User: What is the target?

Advisor: It is a DUF6911 family protein from Pectobacteriaceae, possibly a single domain of it.

User: The binder is an antibody Fv. Where does it sit, given these sequences?

Target: MERIEGKKGTLTIDVINSNESEAECLQLRTEKGFYFMTLGGVKDGEYVVKTYRDLSQPDIEIMILGDNWPAQNITKNFDIVKLVFKEFFDTGNVETRLLN

Starting design: VH: QVQLVESGGGSVQPGRSLRLSCEASGFKFSSKNMHWVRQPPGKGLEWVSSIFSILGLKAYADSVKGRFTISRDNARNSLYLQMNSLRLEDTAFYYCAKLVGYASRSRPGDDYWGQGTLVTVSS VL: QSVLTQPPSASGTPGQRVTISCSGSSSNIRFSSVYWYQQLPGTAPKLLIYRYDKRPSGVPDRFSGSRSGTSASLAISGLRSEDEADYYCAAAIRDFFKGSVFGTGTKVTVL

Computed backbone of the complex, before any changes:
């Protein structure tokens, strides 16, 4: 985790177990200290994506790795990124208060 | 009862724009991820773009990124594809689709596909 | 760049078993999520197989799917003239913002 802080790239972790977890995949996209985390999974037969949300941020987009993402779904706080990835690694899911 | 009806195809010169529409009926459109898939005449299928239902996040094939924009209007049960800076290689039938096989652990359900609308880009 | 390769054609006589391979060149392809389409001339694709070996309701059990490593296979048992069509595999990519990849397609001919 610490080796990604302030770097550029994508990190992907898949869930292999299918026992009742709706989560399948956690991704981090990062560039220039912006962190965009997405948790993909299946709910009611449909693929759903949860993200970090901070509605105090402006309603603009930020480019990360050549794609534009909503600033309200991006954090600059790497401690949040570490918390999310640790929880996902330990449990195969992430609490709704962190990603929703 | 499910229908997906594409429209807006046609013939244009390279560099021009087209907007495709897809009107959906017979299912809860607002809760479904939606996709555009294209097929050049006589050739195979190619994923173009997706829009997710919950957050409206968007994904694009590298070949169209920066030129195409997917959008949806849940109040009108409609999906759109704005195609700018069209190229000869964009010539294809464009299908509006709801795809069940997108995720490795999807529950069973039917795909829904439209009939396709032809886009021809030629000088 | 992710590619799913299929043989361009396959053929058999009525009653025979035909198999179609689908192989990838990238570790990013989710072979646990391979799905198969049948496309009759002039029509949209129809889903035959999802999650590599599951059939949707209404698909005959003579269609079956399997996978091994970075390869998947569609089998058509008891081949019938109405099975003459194009067949495509498809799979999700691990980066779910990169969508799905479709196979190169196989034309099945019934002799």
């Amino acid at each position: 985790m610490e080796r990604i802080e302030g770097k550029k790239g994508t990190l992907t972790i898949d869930v292999i177990n299918s026992n009742e977890s709706e989560a399948e995949c956690l991704q981090l996209r990062t560039e220039k200290g912006f962190y965009f985390m997405t948790l993909g999974g299946v709910k009611d037969g449909e693929y759903v994506v949860k993200t970090y949300r901070d509605l105090s941020q402006p309603d603009i987009e930020i480019m990360i790795l050549g794609d534009n993402w909503p600033a309200q779904n991006i954090t600059k706080n790497f401690d949040i990124v570490k918390l999310v990835f640790k929880e996902f690694f330990d449990t195969g899911n992430v609490e709704t208060r962190l990603l929703n | 009862q499910v229908q997906l009806v594409e429209s807006g195809g046609g013939s244009v010169q390279p560099g021009r724009s087209l907007r495709l529409s897809c009107e959906a009926s017979g299912f809860k459109f607002s809760s479904k991820n939606m996709h555009w898939v294209r097929q050049p005449p006589g050739k195979g299928l190619e994923w173009v773009s997706s829009i997710f239902s919950i957050l409206g996040l968007k994904a694009y094939a590298d070949s169209v990124k920066g030129r195409f924009t997917i959008s949806r209007d849940n109040a009108r049960n409609s999906l759109y594809l704005q195609m700018n800076s069209l190229r000869l290689e964009d010539t294809a039938f464009y299908y509006c689709a709801k795809l069940v096989g997108y995720a490795s652990r999807s529950r069973p359900g039917d795909d829904y596909w439209g009939q396709g609308t032809l886009v021809t880009v030629s000088s | 760049q992710s590619v799913l390769t299929q043989p361009p054609s396959a053929s058999g006589t009525p009653g025979q078993r035909v198999t179609i391979s689908c192989s990838g060149s990238s570790s990013n392809i989710r072979f646990s999520s391979v799905y198969w389409y049948q496309q009759l001339p002039g029509t949209a694709p129809k889903l035959l197989i999802y999650r590599y070996d599951k059939r949707p309701s209404g698909v005959p059990d003579r269609f079956s799917g399997s996978r091994s490593g970075t390869s998947a296979s569609l089998a058509i048992s008891g081949l019938r003239s109405e099975d003459e069509a194009d067949y495509y595999c498809a799979a999700a990519i691990r980066d779910f913002f990169k969508g799905s990849v479709f196979g190169t397609g196989t034309k099945v001919t019934v002799l």

Advisor: It lies mostly across strands, where F36, Y47, V48, V49 and W69 offer hydrophobic surface among the charged D14, E24, R29, E46 and D67. All structures and binding outcomes here are computed, not measured. Numbering is sequential along each chain; binder residues are marked VH or VL, and unmarked ones are the target's. Each variant is compared with the template, the best design so far.

User: I claim VH K32L+S106E binds better than the starting template. Do you agree?

Advisor: No, it is predicted to bind worse. VH L32 rests against E46 as the lysine did, while VH 106, which grazed E24 and V42, loses steady contact. Removing a positive charge and adding a negative one may suit this acidic area poorly.

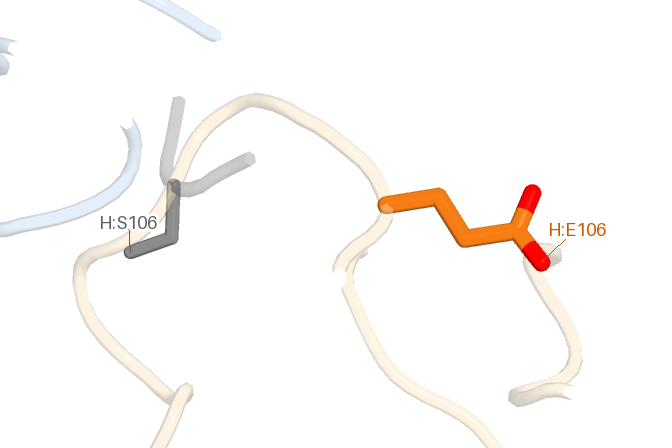
VH S106E, with no target residue near enough to draw; close-ups show old side chains gray, new ones orange and target residues blue. These views use one predicted model apiece and draw its polar contacts as dashes; some don't hold up in repeat predictions, and the text doesn't count them.

User: How does VH I54S+S106R change affinity?

Advisor: It raises predicted affinity, and this becomes the template. VH 54 trades packing on V48 for a hydrogen bond to the V49 backbone. The long VH R106 reaches the backbones of N19 and S21 and lies against V42. Either mutation could be responsible.

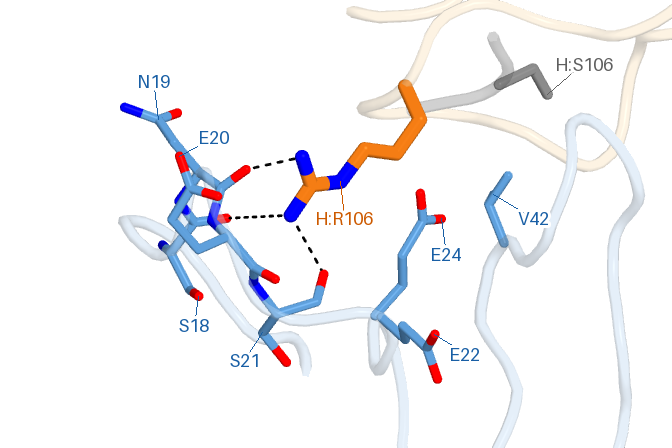
VH S106R near N19, S21, E24 and V42.

User: Which direction does binding move with VH N33Y+S54E?

Advisor: Downward, in the prediction. VH N33 hydrogen-bonds to E46 and the Y47 backbone; tyrosine instead lies along Y47, V48 and V49, bonding to the V49 backbone. VH E54 loses the serine's bond there and finds no steady partner.

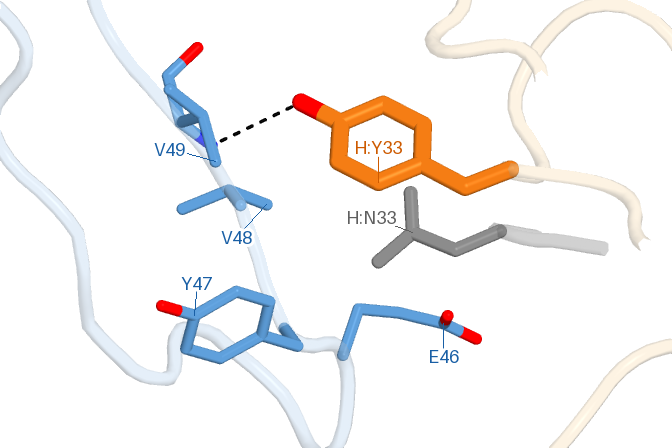
VH N33Y beside E46, Y47, V48 and V49.

User: True or false: VH N33Y+VL D95F makes a weaker binder.

Advisor: True, it is modelled as weaker. The tyrosine again shifts from E46 toward V48 and V49. VL F95 touches T10 but gives up the aspartate's salt bridge to R29 and hydrogen bond to Q27. Both variants with VH Y33 fall behind, though neither isolates it.

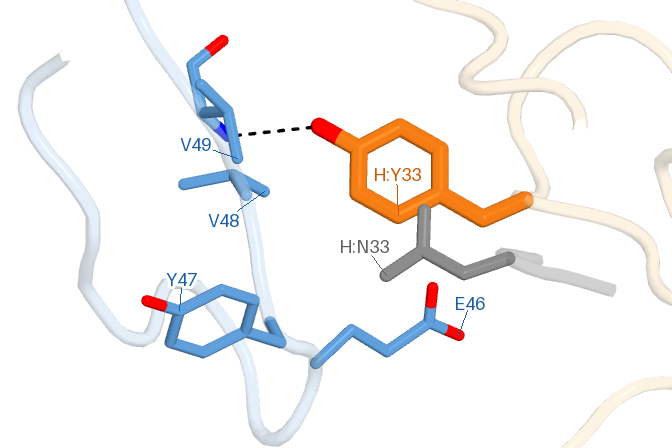
VH N33Y against E46, Y47, V48 and V49.

User: If the binder carried VH R105Y+VL D95T, would binding get stronger?

Advisor: No, it is expected to weaken. VH R105 packs against V15 and hydrogen-bonds with S18 and E24, whereas tyrosine only brushes S18. VL T95 has no charge to pair with R29. Two polar anchors disappear together, which probably explains the drop.

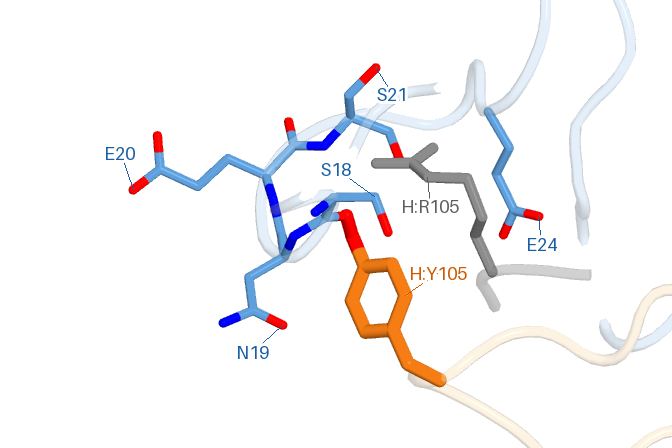
VH R105Y near S18, S21 and E24.

User: Suppose I say VH S104T+VL R94I beats the template. Would you agree?

Advisor: No, the two are predicted to be about equal. VH T104 retains a hydroxyl and both hydrogen bonds to E24. VL I94 loses the D14 salt bridge and a bond to T12, but still packs there, and its backbone bonds to Q27. That salt bridge may be dispensable.

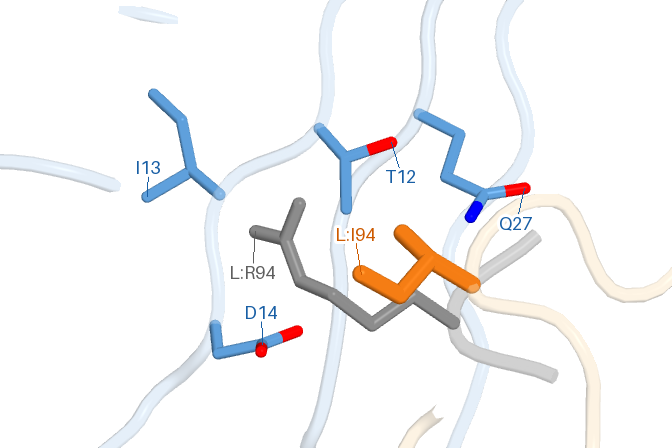
VL R94I among T12, D14 and Q27.

User: What does VH A103P+P108L do to affinity?

Advisor: Predicted affinity rises, and both mutations enter the template. Neither old residue made more than glancing contact. Now VH P103 sits on Y47, and VH L108 covers V42, E46 and Y47. VH N33 loses its hydrogen bonds, while VH S31 and VH K32 engage E46. Burying more hydrophobic surface plausibly drives the gain.

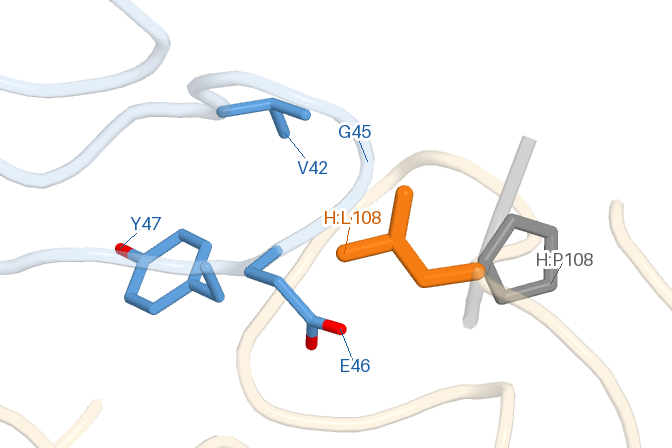
VH P108L beside V42, G45, E46 and Y47.

User: Which way does binding go with VH K32R+S54T?

Advisor: It stays flat in the model, so the template stands. Both swaps are conservative: VH R32 keeps the E46 salt bridge, and VH T54 keeps the bond to the V49 backbone, though with less packing.

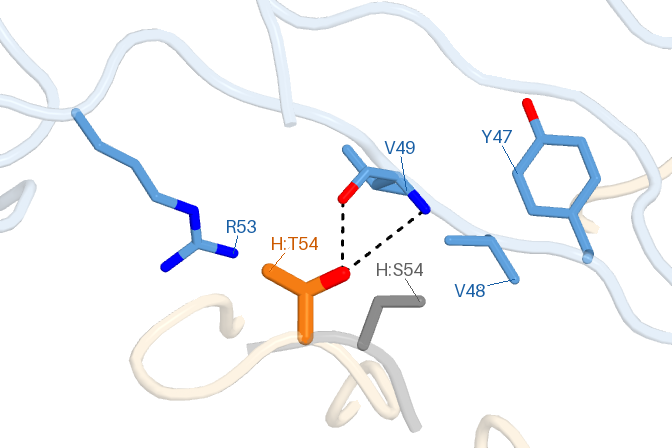
VH S54T near V48 and V49.

User: True or false: VH S54W+L55N weakens binding.

Advisor: False, predicted binding strengthens, making this the template. VH W54 spreads its broad ring over K43, V48 and K50. VH 55, whose leucine lay on T51, takes over the serine's hydrogen bond to the V49 backbone. The pair seems complementary, adding surface while keeping that backbone group satisfied.

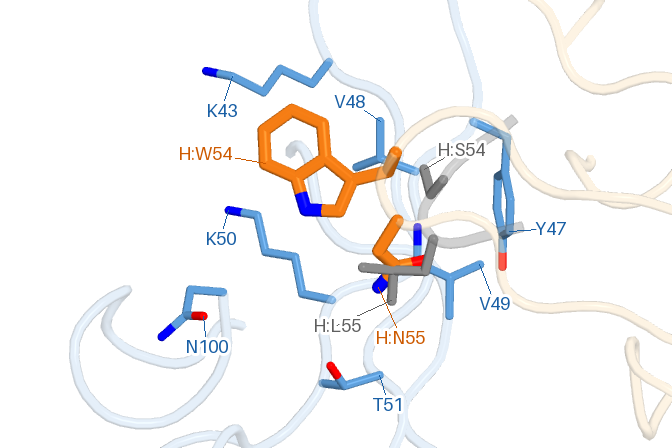
VH S54W+L55N along K43, V48, V49, K50 and T51.

User: Would VH F52Y+L57P tighten binding?

Advisor: No, it is predicted to be far weaker. VH Y52 still meets V49, but VH 57 leaves F36 and P70 for V49 and T51. VH W54 also loses K43 and V48, and VH N55 loses its V49 bond. Proline restricts the backbone and may distort CDR-H2, although the added hydroxyl could contribute.

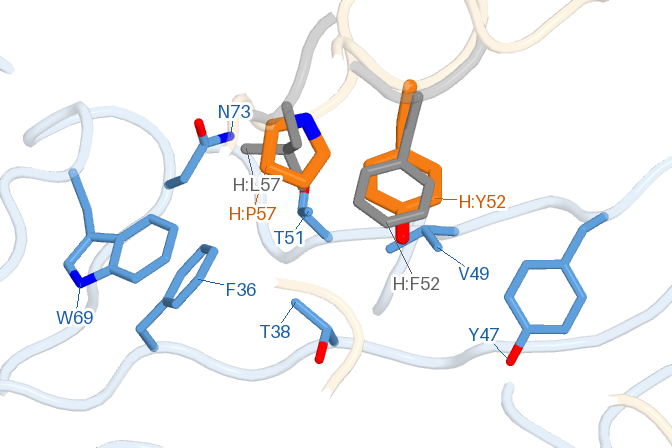
VH L57P+F52Y near F36, V49 and T51.

User: My claim is that VH W54Q+R105M binds better. Agree or disagree?

Advisor: Disagree; it is computed to bind worse. VH Q54 retains only V48 of the tryptophan's partners. VH M105 keeps its backbone bond to E24, but loses the salt bridge and the arginine's bonds to the V15 and E24 backbones. Either loss could matter.

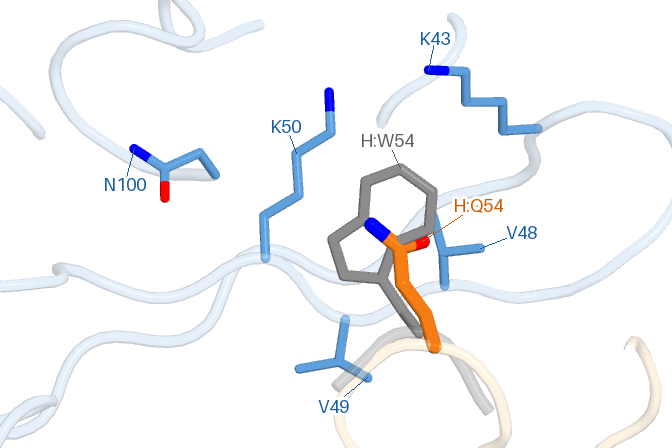
VH W54Q near K43, V48 and K50.

User: How does affinity respond to VH L57F+VL F97I?

Advisor: Predicted affinity falls. VH F57 keeps F36 but exchanges P70 for V49 and T51. VL I97 stays on R29, T38 and W69 while losing F36. Both remain hydrophobic, so shape may be the difficulty.

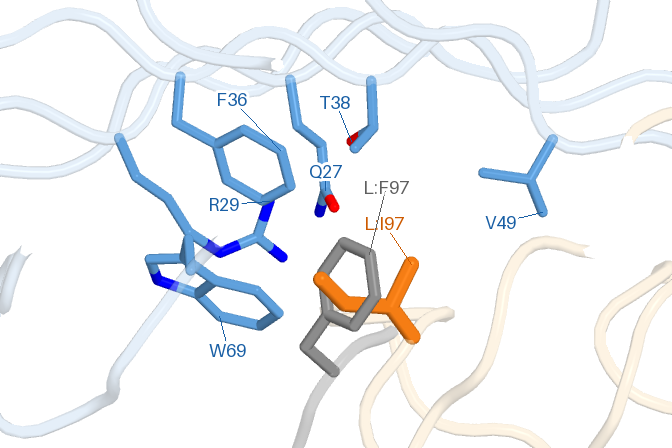
VL F97I among R29, F36, T38 and W69.

User: Where does VL R94L+F97L take binding?

Advisor: Nowhere; the prediction is about level. VL L94 loses T12 and D14, keeping only its backbone bond to Q27. VL L97 holds R29 and W69 but releases F36 and T38. VH L57 shifts from P70 to W69 and VH N55 bonds to T51, perhaps compensating.

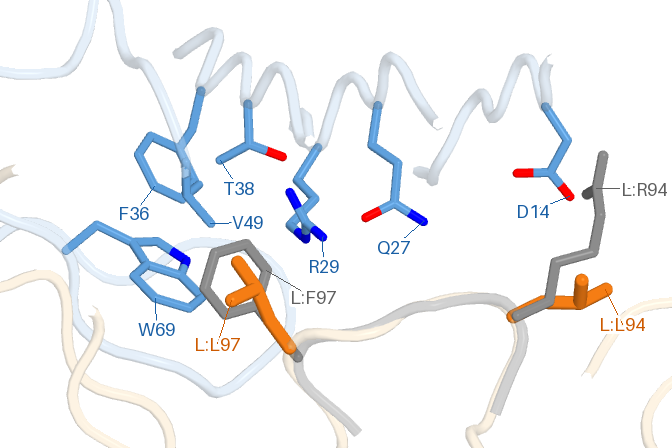
VL F97L+R94L near D14, Q27, R29, F36 and W69.

User: True or false: VL R94N+F96P makes binding weaker.

Advisor: False; modelled binding barely shifts. VL N94 only skims the arginine's partners. VL F96 covered C25, Q27, G40 and V49, whereas proline rests on Y47. The contacts do not explain why so much can be lost so cheaply.

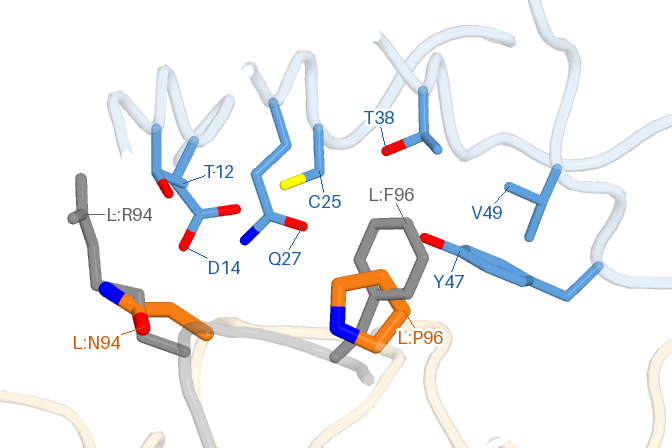
VL F96P+R94N near D14, C25, Q27, Y47 and V49.

User: With VH S53Y+R106L, would binding get stronger?

Advisor: No, it is expected to stay about the same. VH Y53 packs against E46 and V48, where serine hardly reached. VH L106 touches N19 but forfeits the arginine's contacts with S21, E24 and V42. A gain and a loss may cancel.

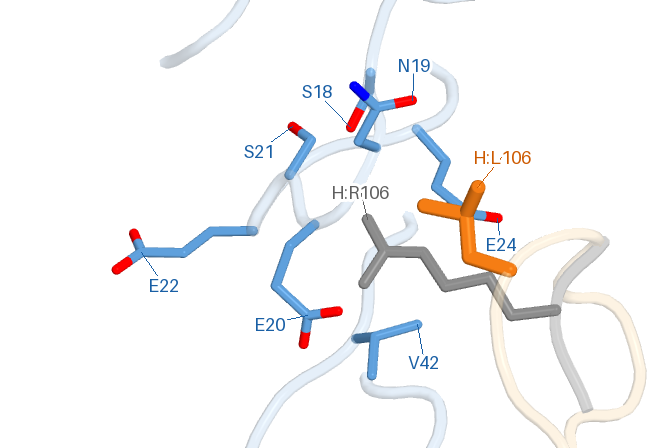
VH R106L near N19, S21, E24 and V42.

User: I propose that VH S104M+VL R94Y outdoes the template. Do you agree?

Advisor: No, predicted binding is worse. VH M104 stays on Y47 but loses the serine's hydrogen bond to E24, and VH R106 and VH L108 both slip off V42. VL Y94 leaves T12 and packs on D14 without a salt bridge. Other variants tolerate losing that arginine, so suspicion falls on the methionine or the tyrosine's bulk.

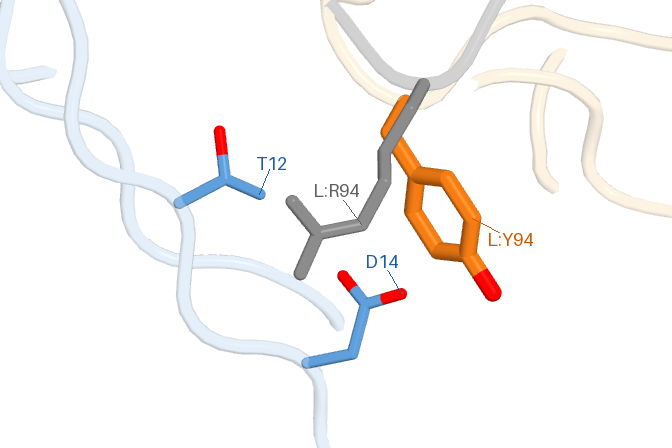
VL R94Y beside T12 and D14.

User: How does VH S31D+VL D95Q affect affinity?

Advisor: It lowers predicted affinity. Neutral VL Q95 loses the R29 salt bridge. VH D31 only grazes E46, as serine did, but brings a like charge near it. Every variant replacing VL D95 fares worse, suggesting its charge matters, though each has a second mutation.

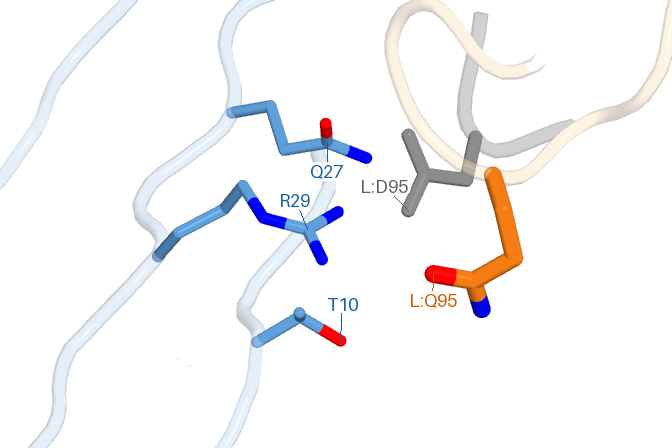
VL D95Q near T10, Q27 and R29.

User: Which direction does binding move with VH L108F+VL F97L?

Advisor: It holds roughly steady in the model. VH F108 keeps G45 but loses V42, E46 and Y47. VL L97 again keeps R29 and W69, with VH L57 moving onto W69. Leucine appears tolerated at VL 97; the contacts leave the tolerance at VH 108 unexplained.

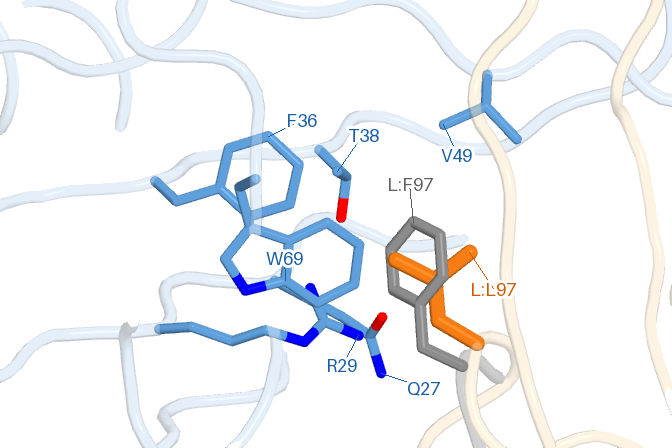
VL F97L among R29, F36, T38 and W69.

User: Which design is best overall?

Advisor: The one carrying VH I54W+L55N+A103P+S106R+P108L. It is predicted to bind far better than the start, and its modelled interface is a confident one.

Final design: VH: QVQLVESGGGSVQPGRSLRLSCEASGFKFSSKNMHWVRQPPGKGLEWVSSIFSWNGLKAYADSVKGRFTISRDNARNSLYLQMNSLRLEDTAFYYCAKLVGYPSRRRLGDDYWGQGTLVTVSS VL: QSVLTQPPSASGTPGQRVTISCSGSSSNIRFSSVYWYQQLPGTAPKLLIYRYDKRPSGVPDRFSGSRSGTSASLAISGLRSEDEADYYCAAAIRDFFKGSVFGTGTKVTVL

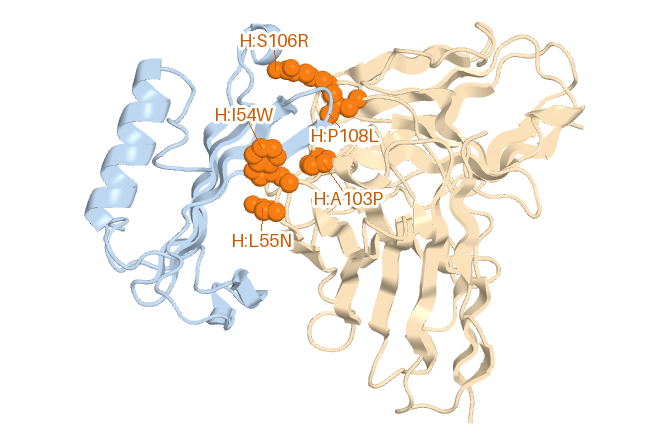
The final complex, with the target pale blue, the binder pale orange and side chains that differ from the start as orange spheres.

User: What does this target want from a binder?

Advisor: The predictions favor hydrophobic cover over the strands, with polar anchors around it. That means tryptophan at VH 54 over V48 and K50, asparagine at VH 55 for the V49 backbone, leucine at VH 57 against F36 and P70, and proline and leucine at VH 103 and VH 108 around Y47. Near E24, they favor a small hydroxyl at VH 104 and arginine at VH 105; arginine also suits VH 106, though it seems less essential. R29 appears to want aspartate at VL 95, and phenylalanine or leucine at VL 97. VL 94 and VL 96 look more forgiving.

The predictions argue against new acidic residues near E24 or E46, tyrosine at VH 33, stripping the charge from VH 105 or VL 95, and especially VH F52Y+L57P. Since every variant pairs two mutations, these single-position preferences remain inferences.